Student: The target is a lysozyme inhibitor LprI family protein from Pseudomonadaceae. The site is a largely helical surface edged by loops, where nonpolar side chains mix with glutamates.

Target sequence: MYRKSAATFFLAGAFAGVAHAASMKESICNSASNEGEMYQCLKHQLNTADSTLNKSYKTLVARYKNNGTQQAQGAKPQDIYLKKAQIAWIRFRDESCDFETYEAITGSGFGTIYTACLLEKTLERVNYLQWYVEHP

Starting minibinder, 63 residues: MEIEELLEKFEEMEKTKNYSSSELFELFKEYIQILISADQVDEETREKYRELKKIFIRIFIKN

A model of the two together, with the target as the first chain:
Amino acid sequence: MYRKSAATFFLAGAFAGVAHAASMKESICNSASNEGEMYQCLKHQLNTADSTLNKSYKTLVARYKNNGTQQAQGAKPQDIYLKKAQIAWIRFRDESCDFETYEAITGSGFGTIYTACLLEKTLERVNYLQWYVEHP
Amino acid sequence: MEIEELLEKFEEMEKTKNYSSSELFELFKEYIQILISADQVDEETREKYRELKKIFIRIFIKN
Repeated sequence: MYRKSAATFFLAGAFAGVAHAASMKESICNSASNEGEMYQCLKHQLNTADSTLNKSYKTLVARYKNNGTQQAQGAKPQDIYLKKAQIAWIRFRDESCDFETYEAITGSGFGTIYTACLLEKTLERVNYLQWYVEHP
Repeated sequence: MEIEELLEKFEEMEKTKNYSSSELFELFKEYIQILISADQVDEETREKYRELKKIFIRIFIKN
């Protein structure tokens, strides 16, 4: 129940620009000097990654919509399977981060740790979808 | 810092509990860099990343 708001977050996200993973290793959040600054930076990075994820997802849905005519009895169009995979992935990400960060939940920096977990998994999913974007 | 060196440092910090808040925060920054690059490394390195994540969480909850 609490997690349904996170899924809706993708629909509300605006695609402003592309998060460029190429510069992330060297510049990401290294300028933060305290946990509050780290949280704000990670939140920004997550918002950017979410925007890229949504853009990549919509690109693939449009590409595969009705593209795979039902070839066998019971087969669905390819974009429908992608939609189901994405919904399942959102649940998987959120539950995985709940599991992985469980012991930190009472710590003052939990929000930061949790946001870092979401960012890690979201960047991984972005890379997965981007491979398909780049290989039509 | 190389992944093996970072792993040894995290393990030492967890075992000894001999570190300052600022030392912990600097290692947290290294941890974040590892997280955002994890998808671009081989499976052996990714396994060490998973170990680092668990150690960091354990250190964090003690503070």

How should I read the results?

Tutor: Every structure and binding effect here is computed, and none of these binders has been made or measured. Each step edits the current lead, the best binder so far. The starting design has no reliably predicted position on the target.

Student: What comes of changing isoleucine 32 to aspartate and leucine 35 to arginine?

Tutor: Predicted affinity decreases, so the starting design remains the current lead. Both edits replace nonpolar groups with charges in the binder's second helix. Neither design docks convincingly, so contacts cannot explain the difference.

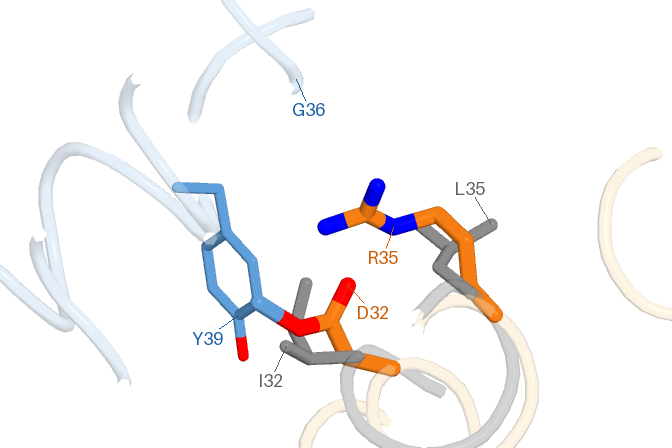
Isoleucine 32 to aspartate and leucine 35 to arginine near target Gly36 and Tyr39, with the old binder laid onto the new pose (old side chains gray, new orange, target blue). Here and below, any dashes link polar atoms that lie close in one sampled model; the description keeps to bonds found in a majority of the models.

Student: And phenylalanine 25 to isoleucine with isoleucine 57 to valine?

Tutor: Predicted affinity increases, and both edits are kept. A definite pose emerges: binder Ile25, in the second helix, rests against target Ser33, Asn34, Glu35 and Met38, while Val57, in the third, meets target Thr101 and Ile113. Smaller nonpolar side chains may let the helices settle closer, though neither edit is tried alone.

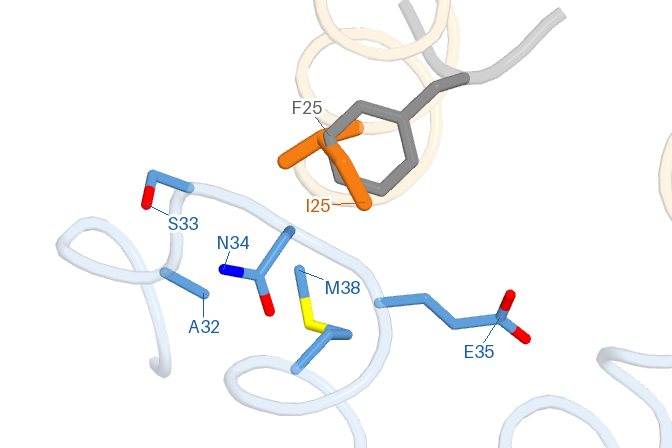
Phenylalanine 25 to isoleucine, with target Ser33, Asn34, Glu35 and Met38.

Student: What about phenylalanine 10 to leucine and isoleucine 36 to tyrosine?

Tutor: The pair increases predicted affinity and carries forward. Position 10, in the binder's first helix, has no lasting contact either way. In the second helix, Ile36 touches target Ile28 and Leu123; tyrosine keeps those, adds Leu119 and hydrogen-bonds to Gln45. A ring tipped with a hydroxyl plausibly suits this nonpolar patch with a polar rim. Other contacts shift too, including a new salt bridge from binder Lys53 to target Glu100.

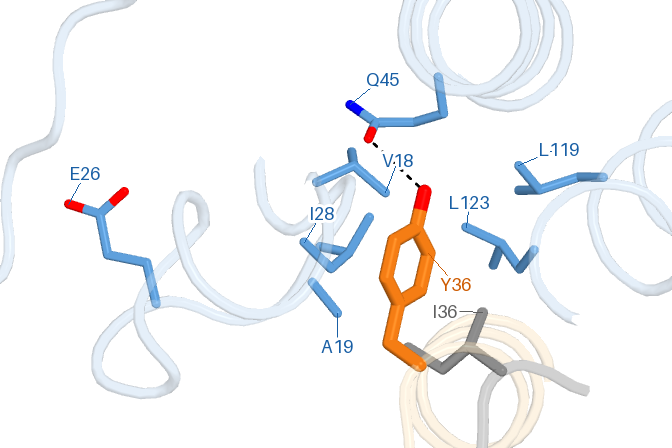
Isoleucine 36 to tyrosine, with target Ile28, Gln45, Leu119 and Leu123.

Student: How do leucine 35 to methionine and alanine 38 to phenylalanine fare?

Tutor: Predicted affinity increases, making this the current lead. Binder Leu35 lies against target Glu120, and the longer, flexible methionine also reaches Leu119 and Leu123. In the binder's loop, Ala38 has no steady partner and Phe38 only grazes target Asn127. Extra buried surface may explain the gain, but the credit cannot be divided.

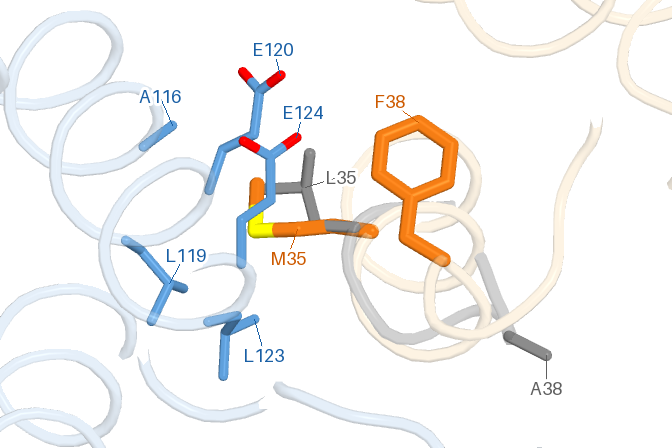
Leucine 35 to methionine and alanine 38 to phenylalanine, with target Leu119, Glu120, Leu123 and Glu124.

Student: Suppose the edits are lysine 53 to glutamine and arginine 58 to tyrosine?

Tutor: Predicted affinity decreases, and both third-helix edits are dropped. Binder Lys53 forms salt bridges with target Glu100 and Glu120, whereas glutamine offers a hydrogen bond to Glu100. Losing the charge probably costs more than is gained by easing repulsion from target Lys121, even though binder Arg50 takes up those bridges. Either residue at 58 merely brushes target Glu103.

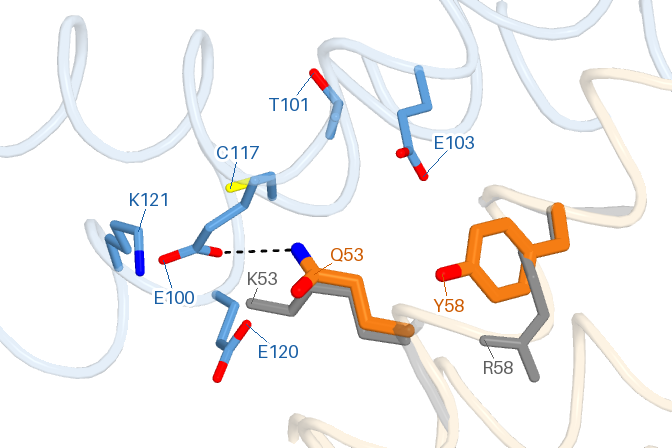
Lysine 53 to glutamine and arginine 58 to tyrosine, with target Glu100, Glu103, Glu120 and Lys121.

Student: What does isoleucine 61 to arginine do?

Tutor: It increases predicted affinity and joins the current lead. Near the end of the binder's third helix, isoleucine leans on target Glu103. Arginine preserves that contact and adds a salt bridge to the same glutamate, the likely source of the gain.

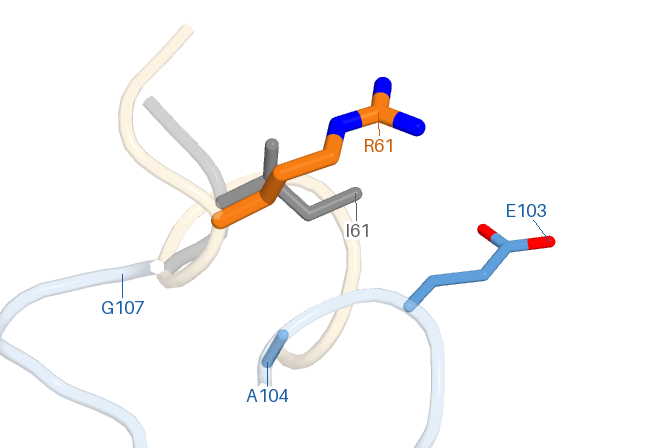
Isoleucine 61 to arginine, with target Glu103, Ala104 and Gly107.

Student: And aspartate 39 to asparagine with arginine 61 to lysine?

Tutor: Predicted affinity is about level, so the current lead stands. In the binder's loop, Asn39 sits more fully against target Asn127 than aspartate does. Binder Lys61 gives up the salt bridge but touches target Glu103 and Ala104. Small gains and losses may cancel.

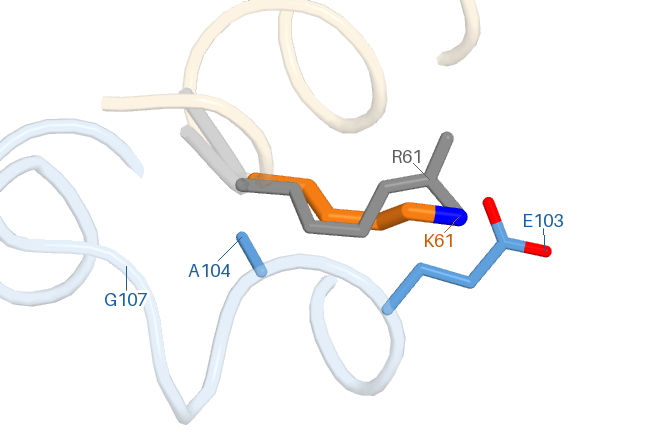
Arginine 61 to lysine, with target Glu103, Ala104 and Gly107.

Student: What happens with aspartate 39 to alanine?

Tutor: Predicted affinity decreases sharply, and the edit is rejected. The binder no longer has a dependable pose. Its Asp39 only skims target Asn127, so the contacts do not explain this. Aspartate often steadies turns by hydrogen-bonding to nearby backbone, which is one possible reason.

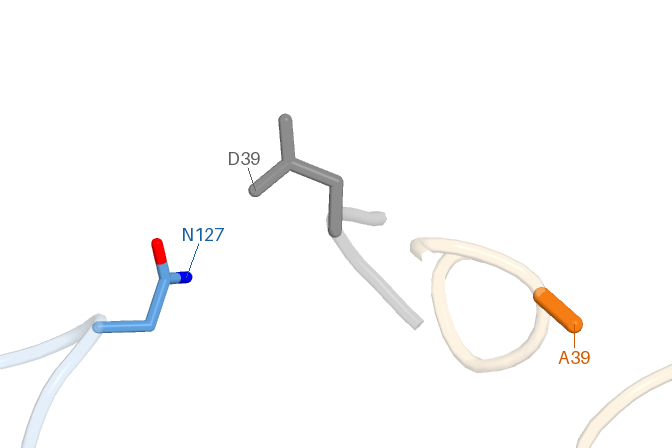
Aspartate 39 to alanine near target Asn127, with the variant laid onto the earlier pose.

Student: How about lysine 29 to glutamate and arginine 58 to isoleucine?

Tutor: There is a large decrease in predicted affinity, and neither edit stays. Binder Lys29, in the second helix, hydrogen-bonds to the backbone of target Asn30 and Ala32 and lies along Met38; the variant cannot be placed with confidence. Glutamate cannot donate those bonds, a plausible cause, although replacing binder Arg58, which hardly reaches target Glu103, may contribute.

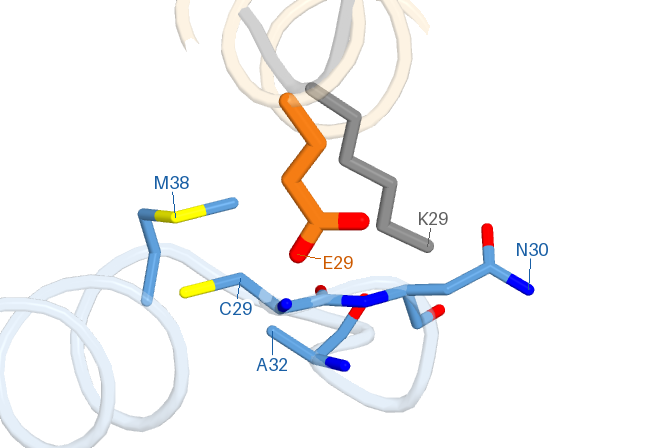
Lysine 29 to glutamate near target Asn30, Ala32 and Met38, with the variant laid onto the earlier pose.

Student: What follows from isoleucine 25 to glycine and phenylalanine 60 to histidine?

Tutor: Predicted affinity decreases steeply, so both are discarded. Glycine loses the hold of binder Ile25 on target Asn34, Glu35 and Met38, and may loosen the helix. In the third helix, binder Phe60 covers target Gly109 and Ile113, while the more polar histidine retains only Gly109. Either loss could matter.

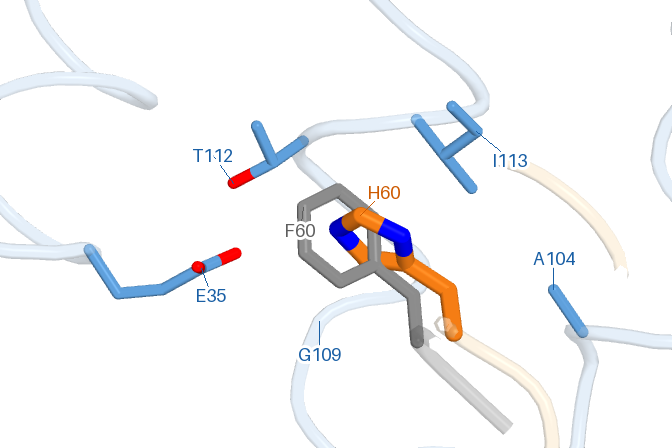
Phenylalanine 60 to histidine, with target Glu35, Gly109, Thr112 and Ile113.

Student: And arginine 46 to tyrosine with phenylalanine 60 to tyrosine?

Tutor: This step decreases predicted affinity and is set aside. Binder Tyr60 gains a hydrogen bond to target Glu35 and keeps Gly109 but loses Ile113, perhaps a poor exchange for nonpolar contact. Binder position 46, in the third helix, only skirts target Glu124 before and Glu120 and Glu124 after, though removing its positive charge may also cost something.

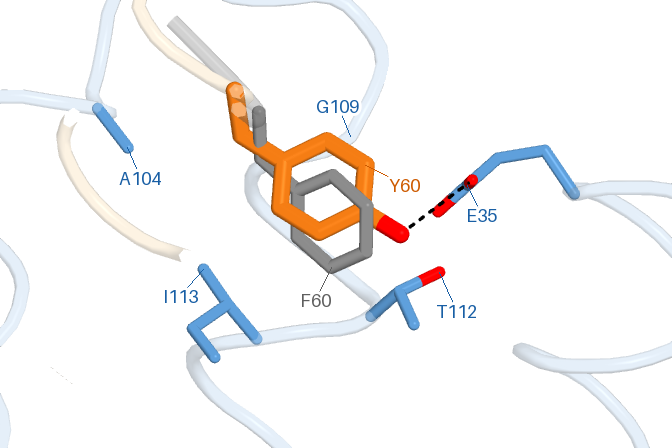
Phenylalanine 60 to tyrosine, with target Glu35, Gly109 and Ile113.

Student: What of aspartate 39 to alanine together with lysine 53 to arginine?

Tutor: Predicted affinity decreases greatly, leaving the current lead in place. With the pose uncertain, there is no telling whether arginine preserves lysine's bridges to target Glu100 and Glu120. The alanine edit alone already causes a large drop, so this says little about arginine.

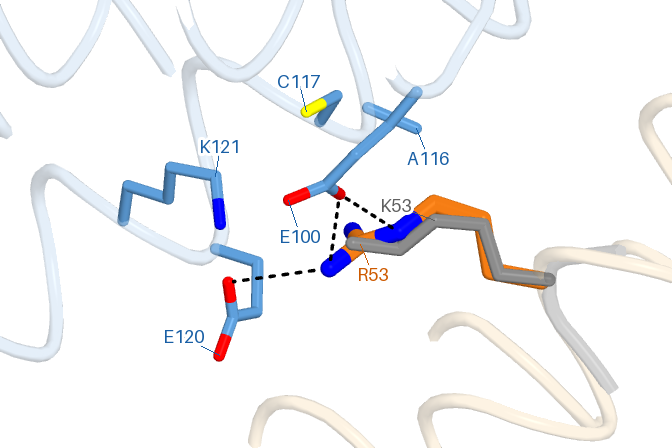
Lysine 53 to arginine, with target Glu100, Glu120 and Lys121.

Student: Where do arginine 61 to lysine and asparagine 63 to methionine take the design?

Tutor: Predicted affinity increases, and both enter the current lead. The binder's terminal Asn63 has no stable contact, but Met63 lies against target Glu35 and its backbone hydrogen-bonds to target Ser108. Binder Lys61 trades the salt bridge with target Glu103 for added contact with Ala104, and binder Phe60 gains a backbone hydrogen bond with target Gly109. The whole end of the chain seems better seated, though neither edit is isolated.

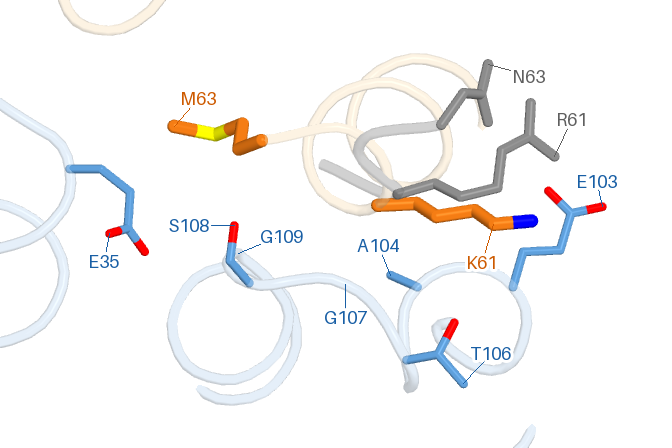
Arginine 61 to lysine and asparagine 63 to methionine, with target Glu35, Glu103, Ala104 and Ser108.

Student: And isoleucine 3 to valine with aspartate 39 to alanine?

Tutor: A large decrease in predicted affinity rules the pair out. Position 3, in the binder's first helix, has no persistent contact in either form. Binder Asp39 now rests on target Asn127, and alanine loses that contact. Its earlier showing makes alanine the likelier cause.

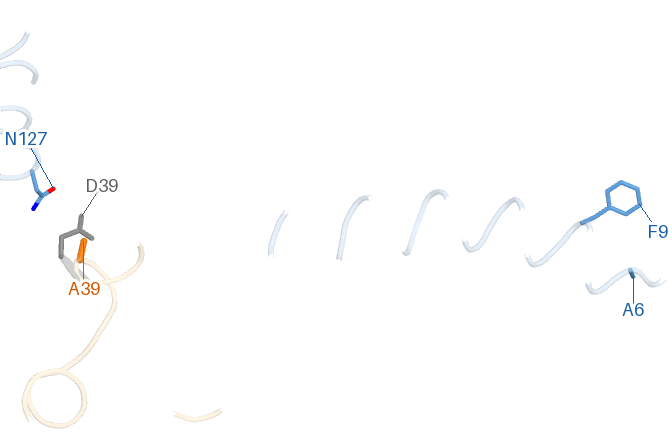
Aspartate 39 to alanine, with target Ala6, Phe9 and Asn127.

Student: What does aspartate 39 to alanine do by itself on the current lead?

Tutor: Again predicted affinity decreases sharply, so aspartate stays. A pose with binder Asp39 against target Asn127 gives way to no trustworthy placement. The valine edit is evidently not needed for a large loss.

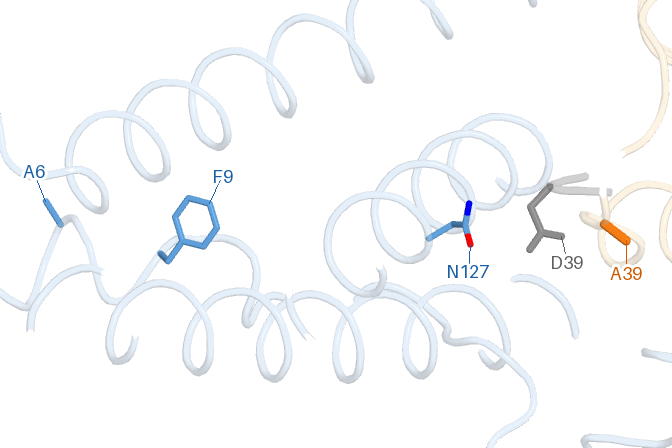
Aspartate 39 to alanine, shown with target Asn127, Ala6 and Phe9.

Student: How does phenylalanine 60 to glutamine turn out?

Tutor: It greatly decreases predicted affinity and is dropped. Binder Phe60 spans target Glu35, Gly109, Thr112 and Ile113. Glutamine hydrogen-bonds to the backbone of Gly109 and still touches Ile113, but loses the others, and neighboring binder Lys61 and Met63 lose contacts too. The broad nonpolar ring appears to seat this end of the binder.

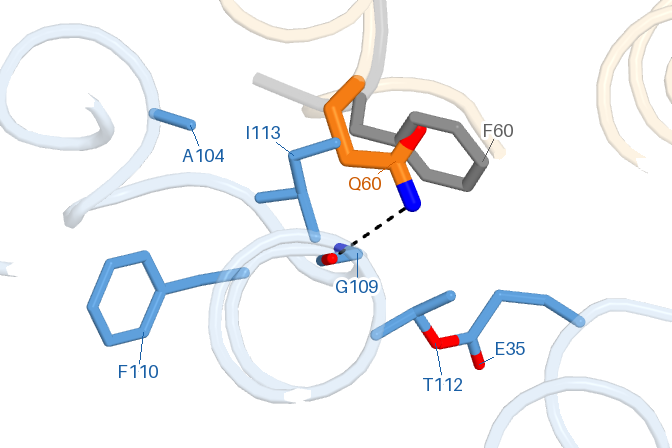
Phenylalanine 60 to glutamine, with target Glu35, Gly109, Thr112 and Ile113.

Student: What about threonine 45 to aspartate and lysine 61 to arginine?

Tutor: Predicted affinity is essentially unchanged, and neither is adopted. Binder position 45, in the third helix, makes no steady contact either way, and Arg61 touches target Glu103 and Ala104 as lysine does. Some contacts lapse elsewhere, including the salt bridge from binder Arg46 to target Glu124, without an evident net cost.

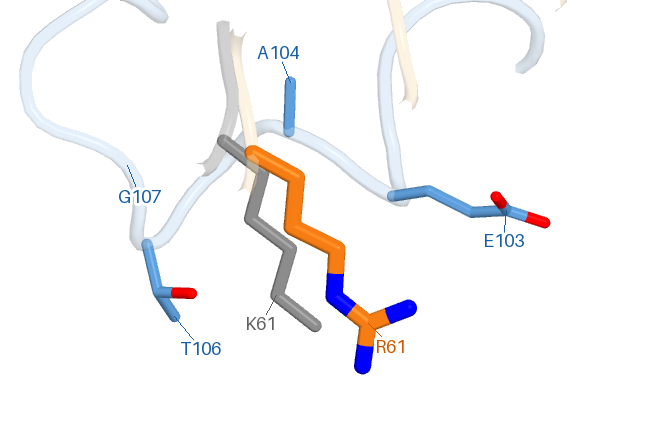
Lysine 61 to arginine, with target Glu103, Ala104, Thr106 and Gly107.

Student: And aspartate 39 to alanine paired with lysine 61 to arginine?

Tutor: Predicted affinity decreases heavily, and the current lead holds. The pose becomes too uncertain to follow the contacts with target Asn127, Glu103 and Ala104. Since arginine is tolerated at binder position 61 in other steps, alanine is probably responsible.

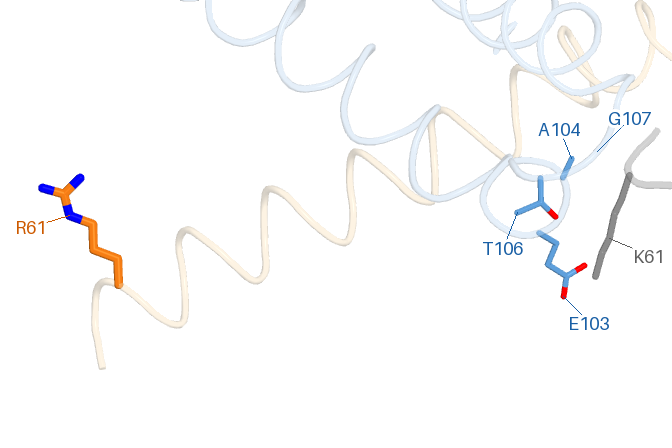
Lysine 61 to arginine near target Glu103 and Ala104, with the variant laid onto the earlier pose.

Student: What is the effect of arginine 46 to lysine and lysine 53 to tyrosine?

Tutor: Together they decrease predicted affinity, so neither is kept. Binder Lys46 loses arginine's salt bridge to target Glu124. Binder Tyr53 hydrogen-bonds to target Glu100 and reaches Ile113 and Cys117, but forfeits the bridges to Glu100 and Glu120. Added packing seems not to replace charge pairing on this acidic patch.

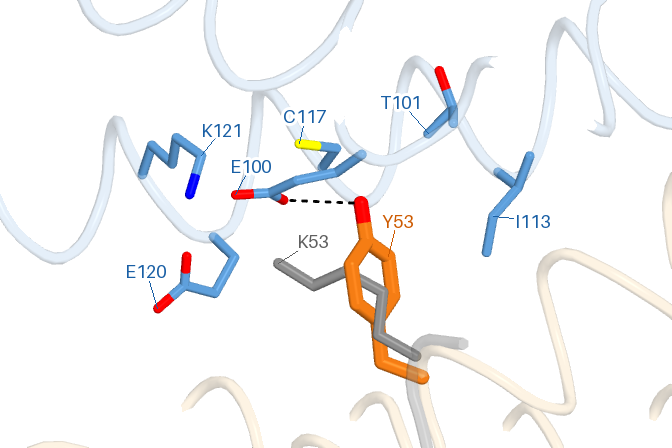
Lysine 53 to tyrosine, with target Glu100, Ile113, Cys117 and Glu120.

Student: Which design is best overall?

Tutor: The one from the step that brings in Lys61 and Met63, which also carries Leu10, Ile25, Met35, Tyr36, Phe38 and Val57 from earlier edits. Its predicted affinity is far above the start's, and its interface is modelled with confidence.

Its sequence: MEIEELLEKLEEMEKTKNYSSSELIELFKEYIQIMYSFDQVDEETREKYRELKKIFVRIFKKM

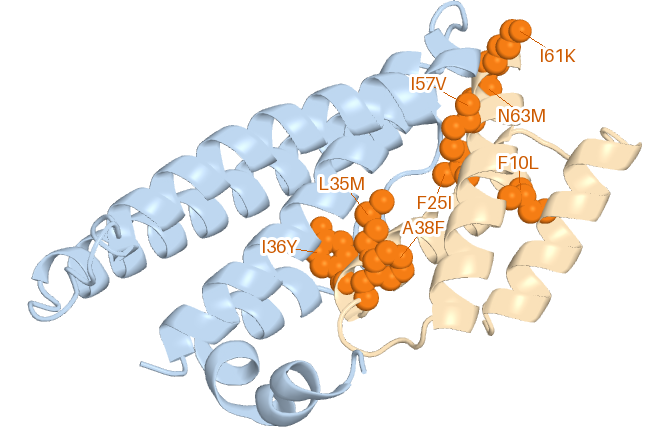
The whole final complex, with the target pale blue, the binder pale orange and side chains that differ from the start as orange spheres.

Student: So what does this target want from a binder?

Tutor: The predictions favor a nonpolar face on the binder's second and third helices. That means compact branched residues at 25 and 57 against target Met38 and Ile113, supported by binder Phe28 and Ile32, and binder Met35 and Tyr36 over target Leu119 and Leu123. Binder Phe60 covers target Gly109 and Ile113, with binder Met63 alongside. Most of these preferences come from paired edits, so individual credit is uncertain.

Around that face, they favor positive side chains at binder 53 and 61, and perhaps arginine at 46, facing the target's glutamates. Binder Lys29 supplies hydrogen bonds to target backbone, and position 39 appears to need a small polar residue, aspartate or possibly asparagine. They weigh most consistently against alanine at 39, and also against more polar replacements for Phe60 and designs with glycine at 25, glutamate at 29, a neutral residue at 53, or charges at 32 and 35.